Client: The target is a type II toxin-antitoxin system PemK/MazF family toxin from Imperialibacter, possibly one domain of it. Target sequence: MISVRKGDIVRIDFPFSDGIGTKPRPALVISNEAIHKTGDVSVVQISSKEKSDSLSLPINDADLTKALPLKSYIRIHKIFVVESEMISDVLSSLNPEKYRVVADRITQLIR
The starting binder, a 76-residue minibinder, has this sequence: SEEEVKRMLKKMENFSSDALISLVMLFADLTSPMSDEEALSMYRALKKMPKDTLREDVVPAYMALREKNRREAARQ

Predicted complex (target, then binder):
Amino acid sequence: MISVRKGDIVRIDFPFSDGIGTKPRPALVISNEAIHKTGDVSVVQISSKEKSDSLSLPINDADLTKALPLKSYIRIHKIFVVESEMISDVLSSLNPEKYRVVADRITQLIR
Amino acid sequence: SEEEVKRMLKKMENFSSDALISLVMLFADLTSPMSDEEALSMYRALKKMPKDTLREDVVPAYMALREKNRREAARQ
Repeated sequence: MISVRKGDIVRIDFPFSDGIGTKPRPALVISNEAIHKTGDVSVVQISSKEKSDSLSLPINDADLTKALPLKSYIRIHKIFVVESEMISDVLSSLNPEKYRVVADRITQLIR
Repeated sequence: SEEEVKRMLKKMENFSSDALISLVMLFADLTSPMSDEEALSMYRALKKMPKDTLREDVVPAYMALREKNRREAARQ
């Protein structure tokens, strides 16, 4: 099992609807590491497609510990929980300054 | 205020229980770092709550506390 921390950008392998194979998706971990012992990881969707709404936060190379292969965006309203077993890799991490900006923006969704 | 609560409840209609719990945990973590024991205890308590309790009681209480703290800081 892969150990993950808040601020990590991870690869999640979602099963196809027929149960054969998986489709990988990137996501940002927003859950405290203590929670991961339950098998739950809270994440926020990452996409390589720029959307025309105000709900995408761009990720710049300076924000990352390791560059991503495509320009990527955090879809701040797409919050969900996955089982830790679905996480197959840690692709990068946000630096702490960027993580706090993103996290603060996510908590503002219901203001 | 009563109208702020109504707006928050409407926005929260589209969030799952897991999303609401994640928001509460994230807000708490941003406000004050929790020990591992505190975080796990809080998470387990939230997971036991029905969605209506989360939406109508818990999330509004956290958002009201956050807004009160922001107003206090901005007064200076």
The structures and the direction of every binding change here are computed predictions, and no measurement has confirmed them. The first variant is F15W+N69E, with F15 in a loop of the binder and N69 in its helix 4. How does it do?

Consultant: It is predicted to improve binding, so both replacements are carried forward. The binder's F15 sits against the target's I110. W15 keeps that contact and adds I79 and L109, probably because its larger aromatic side chain covers more of this greasy surface. Position 69 has no steady contact with the target before or after. Elsewhere on the binder, E67 now pairs with the target's R111 and R70 with its D104. The two replacements come together, so their shares can't be separated.

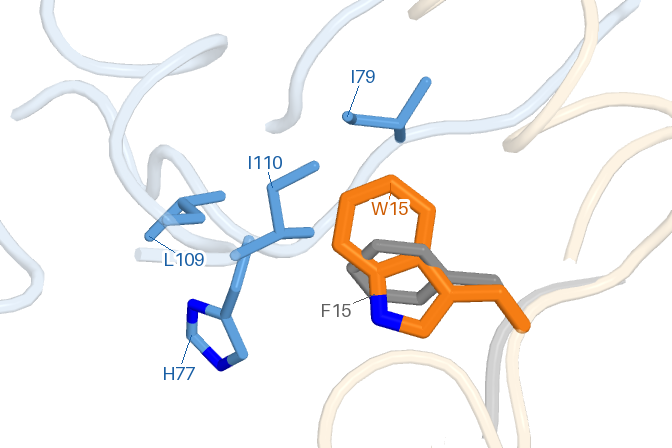
Close-up of F15W, with the old side chain in gray, the new one in orange and the target's H77, I79, L109 and I110 in blue. In every panel, a dashed line is a polar contact in that particular model; the text goes by what most predictions agree on, which may be fewer bonds.

Client: On that working design, what about L23W+R66Y? L23 is in the binder's helix 2, R66 in helix 4.

Consultant: Predicted affinity is far lower, and the working design stays as it is. L23 lies against the target's I106, T107 and I110. W23 keeps the first two and gains a hydrogen bond to the backbone of I106, but loses I110. R66 forms a salt bridge with the target's D104, while Y66 rests on Q108 instead. An uncharged tyrosine can't replace that charge pairing, which may be part of the cost. The binder's W15 and F27 also lose I110, so the damage is not confined to one spot.

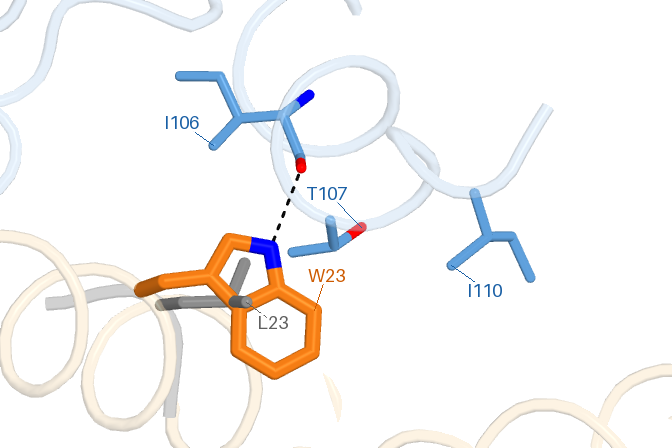
Close-up of L23W beside the target's I106, T107 and I110.

Client: Next, D18G+A39Q. D18 is in helix 2 and A39 in helix 3.

Consultant: No real change is predicted, and neither replacement is kept. The binder's D18 touches the target's V81, and G18, with no side chain, has almost nothing left to offer there. A39 sits against the target's N32. Q39 is longer and polar, so it hydrogen-bonds to N32 and also reaches A34. Meanwhile W15 loses its contact with I110. The gains and losses may simply offset each other.

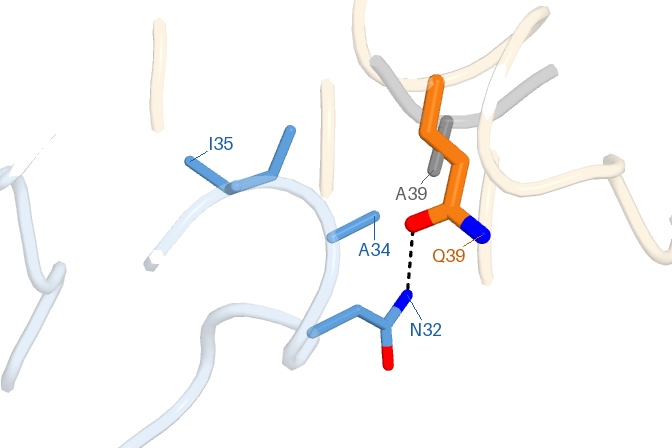
Close-up of A39Q beside the target's N32, A34 and I35.

Client: Consider S22T+E67Q, the first in helix 2 and the second in helix 4.

Consultant: This variant comes out level with the working design, which stands. The binder's S22 hydrogen-bonds to the target's S42. T22 keeps that bond and, with its extra methyl group, adds contact with I30 and I79. E67 has a salt bridge with the target's R111, and Q67, being neutral, loses it. One plausible reading is that the added contact at 22 makes up for the lost charge pair at 67.

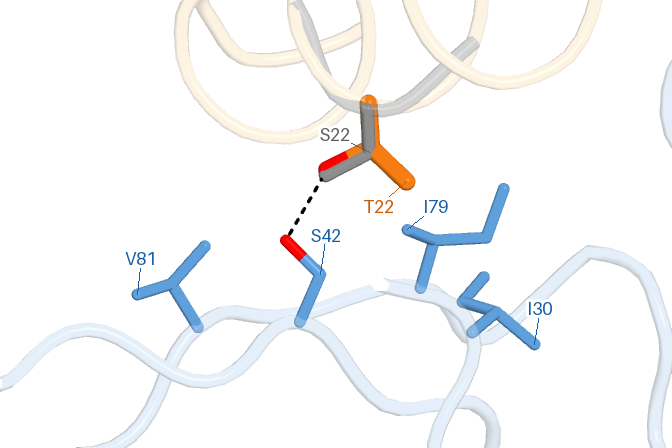
Close-up of S22T beside the target's I30, S42, I79 and V81.

Client: And L26Y+E67V? L26 is in helix 2.

Consultant: It is predicted to impair binding severely, and the working design is unchanged. The binder's L26 nestles among the target's I30, A103, I106 and T107, while E67 pairs with R111. The prediction doesn't settle on a reliable placement for this variant, so its new contacts can't be read. Losing the charge at 67 goes with no penalty in the S22T+E67Q variant, so suspicion leans towards tyrosine being too bulky or too polar for the spot L26 fills. Valine is not glutamine, though, and the point stays open.

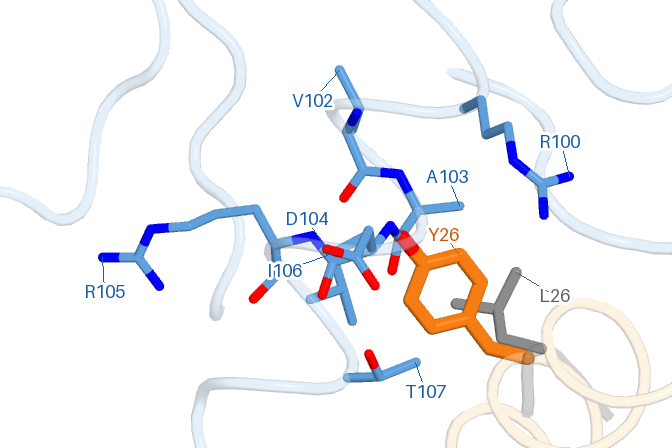
Close-up of L26Y, laid onto the earlier design's pose, beside the target's R100, V102, A103, D104, R105, I106 and T107.

Client: What does F27M+M63F do, with F27 in helix 2 and M63 in helix 4?

Consultant: Predicted affinity is higher, and both replacements join the working design. The binder's F27 touches the target's T107 and I110, and M27 keeps only T107. M63 lies on I110 and R111, and so does F63, now with an aromatic ring. Nearby, E67 gains a hydrogen bond to the target's Q108 while R70 loses its contact with that residue. These contacts don't clearly explain the gain, and nothing here shows which replacement brings it.

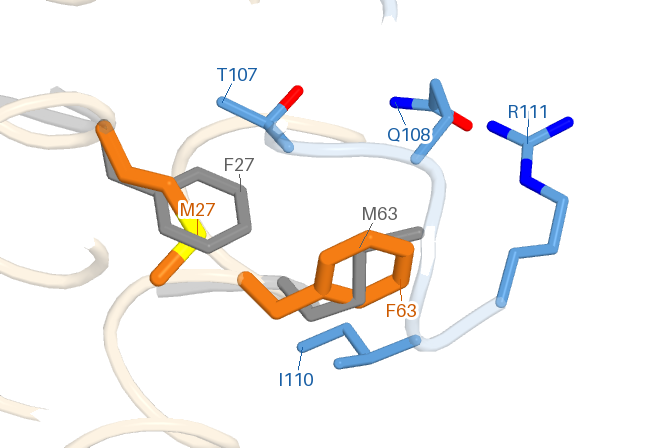
Close-up of M63F and F27M beside the target's T107, Q108, I110 and R111.

Client: From there, A39I+K68Y, in helices 3 and 4.

Consultant: Predicted binding stays about where it is, so the working design keeps A39 and K68. The binder's A39 reaches only the target's N32, whereas the larger, greasy I39 also covers A34 and I35. Its neighbour L40 picks up A34 as well. K68 has no steady partner on the target, and neither does Y68. The added contacts would suggest a gain, and nothing in them says why none appears.

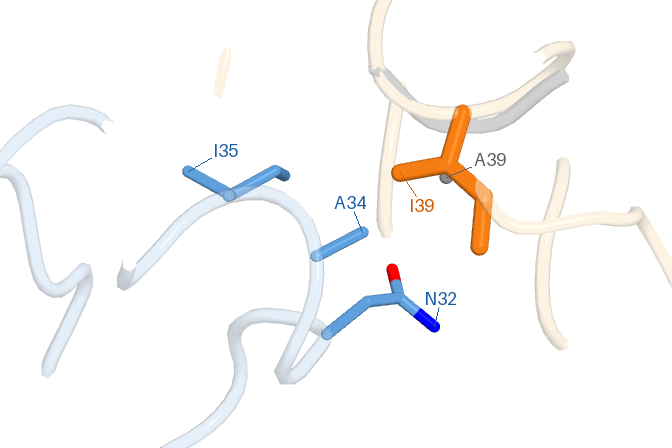
Close-up of A39I beside the target's N32, A34 and I35.

Client: How about asparagine at the same position, as M34L+A39N? M34 is in a loop.

Consultant: This one is also predicted to be a draw, and it is set aside. The binder's M34 only grazes the target's N32, and L34 has no steady contact. N39 stays on N32, as A39 does, without reaching further. Around them, Y43 gains contact with the target's T38, but D29 loses its hydrogen bond to N32. With so little changing at either position, a flat result is unsurprising.

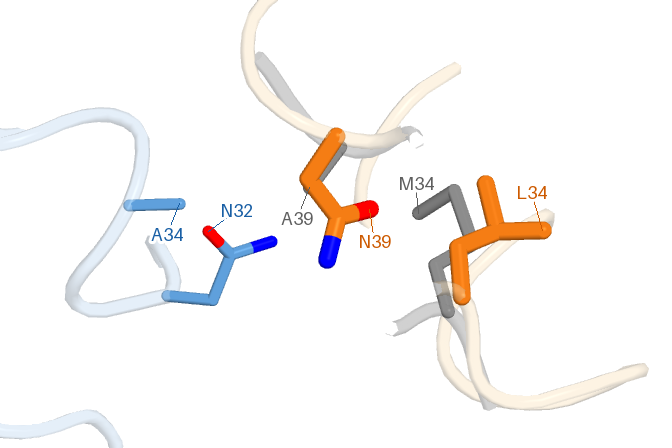
Close-up of A39N and M34L beside the target's N32 and A34.

Client: Take A19V+M25V, both in helix 2.

Consultant: Neither better nor worse, by prediction, and the working design carries on without them. A19 touches the target's I79, and V19 does the same. M25 hardly meets the target's I35, while V25 makes a firmer contact there. Against that, W15 loses I79 and E67 loses its hydrogen bond to Q108. These are small exchanges between nonpolar side chains, which probably explains the tie.

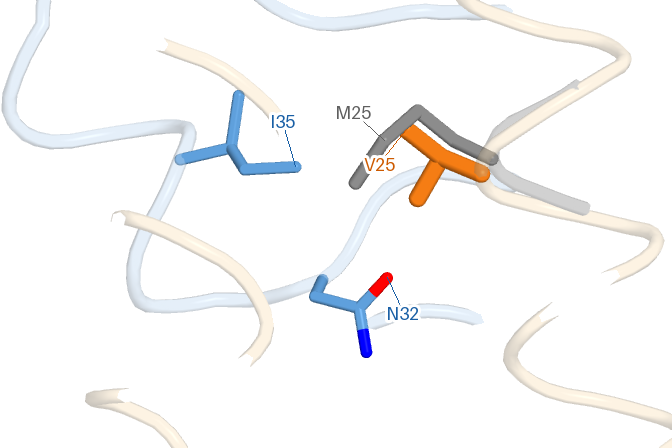
Close-up of M25V beside the target's N32 and I35.

Client: Now A39I+P60A, with P60 in helix 4.

Consultant: The variant is predicted to improve binding, and I39 and A60 both enter the working design. I39 again spreads from the target's N32 onto A34 and I35, a sensible match of greasy side chain to nonpolar surface. Position 60 has no steady contact before or after. The binder's V58 and Y62 gain the target's I110, and L40 gains A34, while L23 gives up T107 and I110 and L26 gives up I30. Since A39I brings no gain alongside K68Y, the credit can't go to I39 alone.

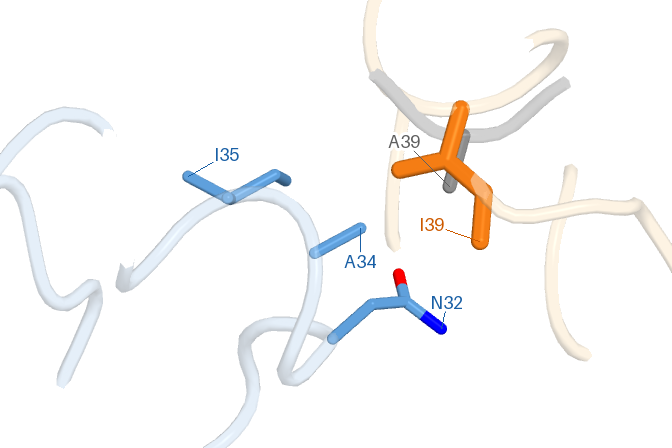
Close-up of A39I beside the target's N32, A34 and I35.

Client: On that design, A19L+L30R, both in helix 2?

Consultant: Predicted affinity drops a long way, and neither replacement is kept. L19 still touches the target's I79. L30 lies on the target's R100 and A103. R30 holds A103 and forms a salt bridge with D104, but no longer covers R100, and a positive charge near that arginine may be unwelcome. The whole binder also shifts: M8 and K11 in helix 1 lose I110, and K11 loses its hydrogen bond to the backbone of R111. In the prediction, one new salt bridge doesn't make up for the rest.

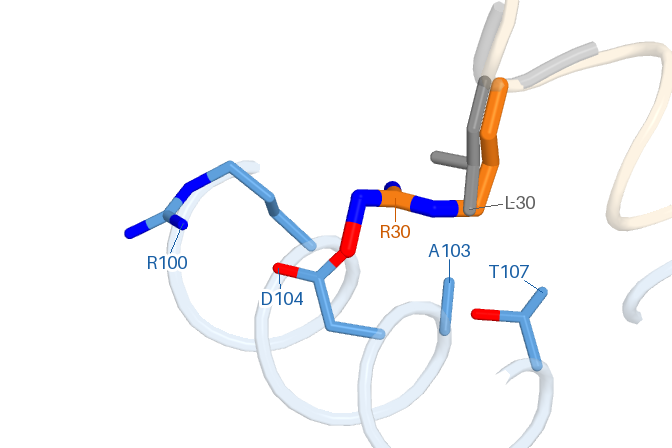
Close-up of L30R beside the target's R100, A103, D104 and T107.

Client: What of K11A+M27V, in helices 1 and 2?

Consultant: It is predicted to impair binding, so K11 and M27 remain. The binder's K11 lies along the target's I110 and R111 and hydrogen-bonds to the backbone of R111. A11 is too short to do much more than graze I110. V27 keeps the contact with T107 that M27 has. The larger local loss is therefore at 11, although helix 4 suffers too, with E69 losing its salt bridge to the target's R100. No variant tests K11A by itself.

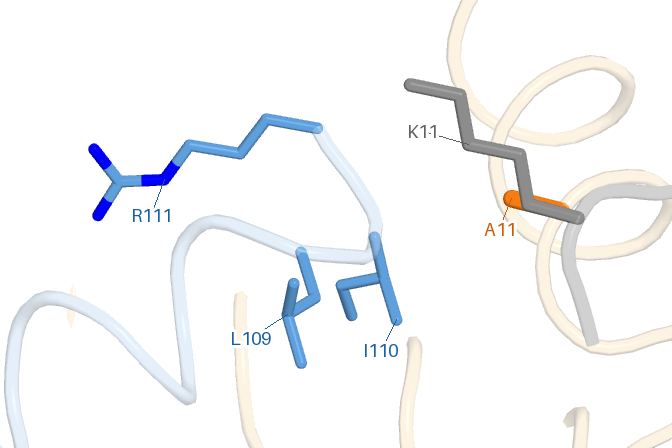
Close-up of K11A beside the target's L109, I110 and R111.

Client: And L30P+Y62H, in helices 2 and 4?

Consultant: Worse than the working design, by prediction, so that design holds. P30 has no steady contact, so the cover that L30 gives the target's R100 and A103 disappears. H62 stays on I110 and R111, just as Y62 does. The contacts therefore point to position 30 as the likelier source of the loss, without proving it. D29, next to it, also loses its hydrogen bond to the target's N32.

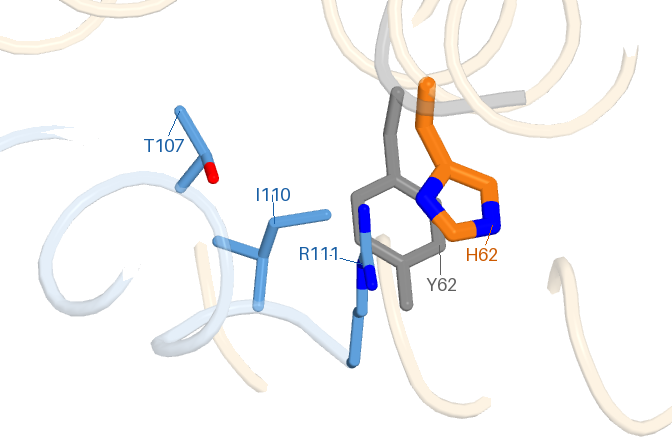
Close-up of Y62H beside the target's T107, I110 and R111.

Client: Does an aromatic residue suit position 30, in M8T+L30Y? M8 is in helix 1.

Consultant: Predicted affinity is lower, and neither replacement is kept. Y30 holds the target's R100 and A103 and even adds Y99, so its own contacts don't explain the result. T8 still touches I110, though it is smaller and more polar than methionine, which may weaken that greasy contact. In helix 4, V58 loses I110 and L65 loses T107. Either replacement could be responsible.

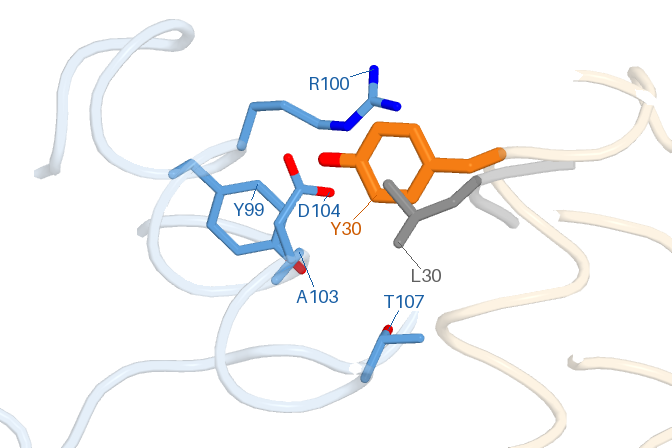
Close-up of L30Y beside the target's Y99, R100, A103, D104 and T107.

Client: Then D36S+E69D, in helices 3 and 4.

Consultant: There is no meaningful difference in the prediction, and the working design stays put. D36 rests on the target's A34, and S36 scarcely reaches it. E69 has a salt bridge with the target's R100 but also sits near D104, which carries the same negative charge. The shorter D69 hardly touches R100. Losing the attraction along with the nearby repulsion may leave the balance roughly even.

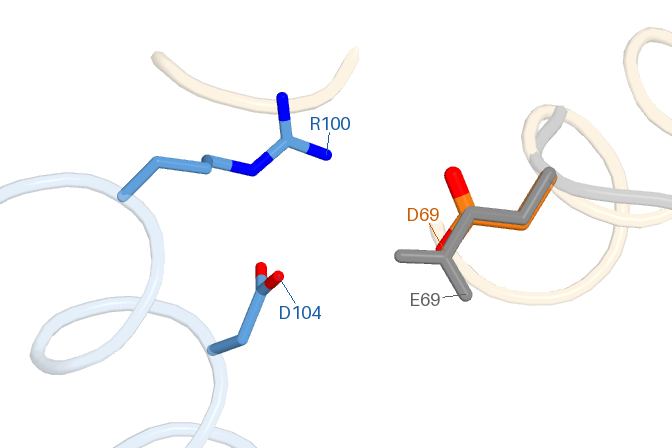
Close-up of E69D beside the target's R100 and D104.

Client: What about I39L+K47M, both in helix 3?

Consultant: Binding is predicted to weaken, so I39 and K47 stay. L39 keeps the target's N32 and A34 but loses I35. K47 forms a salt bridge with the target's D40, and M47, without a charge, has no steady contact. The lost charge pair is a likely contributor, but the change at 39 arrives with it, so the blame can't be divided.

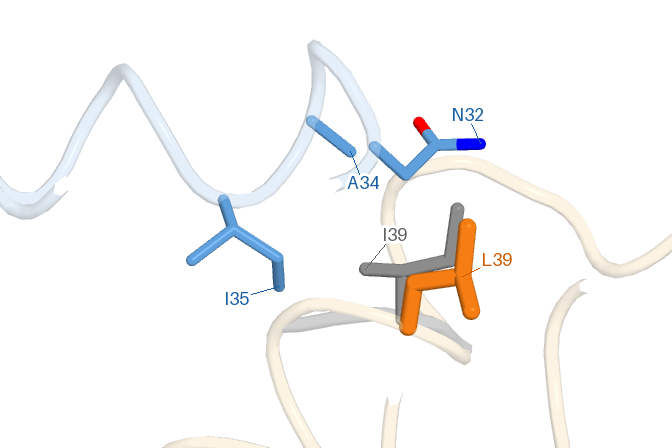
Close-up of I39L beside the target's N32, A34 and I35.

Client: Where does that leave the working design?

Consultant: It carries F15W, N69E, F27M, M63F, A39I and P60A, and is the best of all these designs by prediction, with far higher predicted affinity than the start. Final sequence: SEEEVKRMLKKMENWSSDALISLVMLMADLTSPMSDEEILSMYRALKKMPKDTLREDVVAAYFALREKERREAARQ

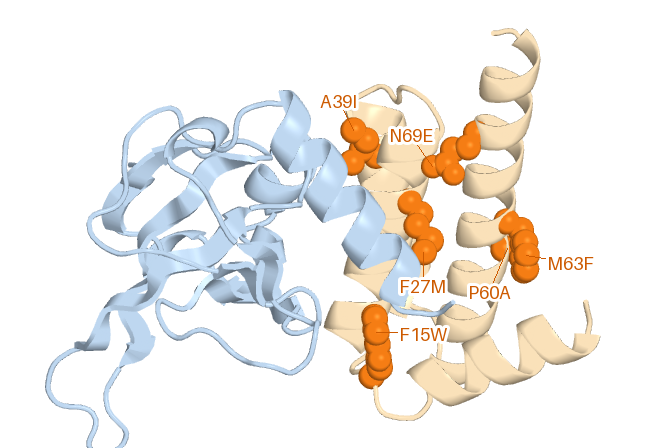
The whole final complex, with the target in pale blue, the binder in pale orange and the side chains that differ from the start as orange spheres.

Client: So what does this target want from a binder?

Consultant: The predictions favor a mostly greasy face with a few well-placed charges. Around the target's I79, L109 and I110, they favor a large aromatic at 15, with M8, M12, F63 and Y62 also lying on I110. In helix 2, leucines at 23, 26 and 30 look worth keeping. Tryptophan at 23 and tyrosine at 26 each appear in a much weaker variant, and arginine, proline and tyrosine at 30 all appear in weaker ones, though always beside a second replacement.

At 39, facing N32, A34 and I35, isoleucine is in the best design, but its benefit seems to depend on what accompanies it. Alanine, glutamine and asparagine give similar predictions there in the earlier designs.

For charge, the predictions favor keeping lysine at 47 opposite the target's D40 and lysine at 11 beside R111. D29 also pairs with K6, though no variant tests it. Positions 18, 22, 25 and 36 look more forgiving, since the variants that change them bring no clear predicted difference.

What to avoid, then, is trimming K11, removing the charge at 47, or putting a positive charge at 30 near R100. Each warning rests on paired replacements, so single changes would be the way to firm it up.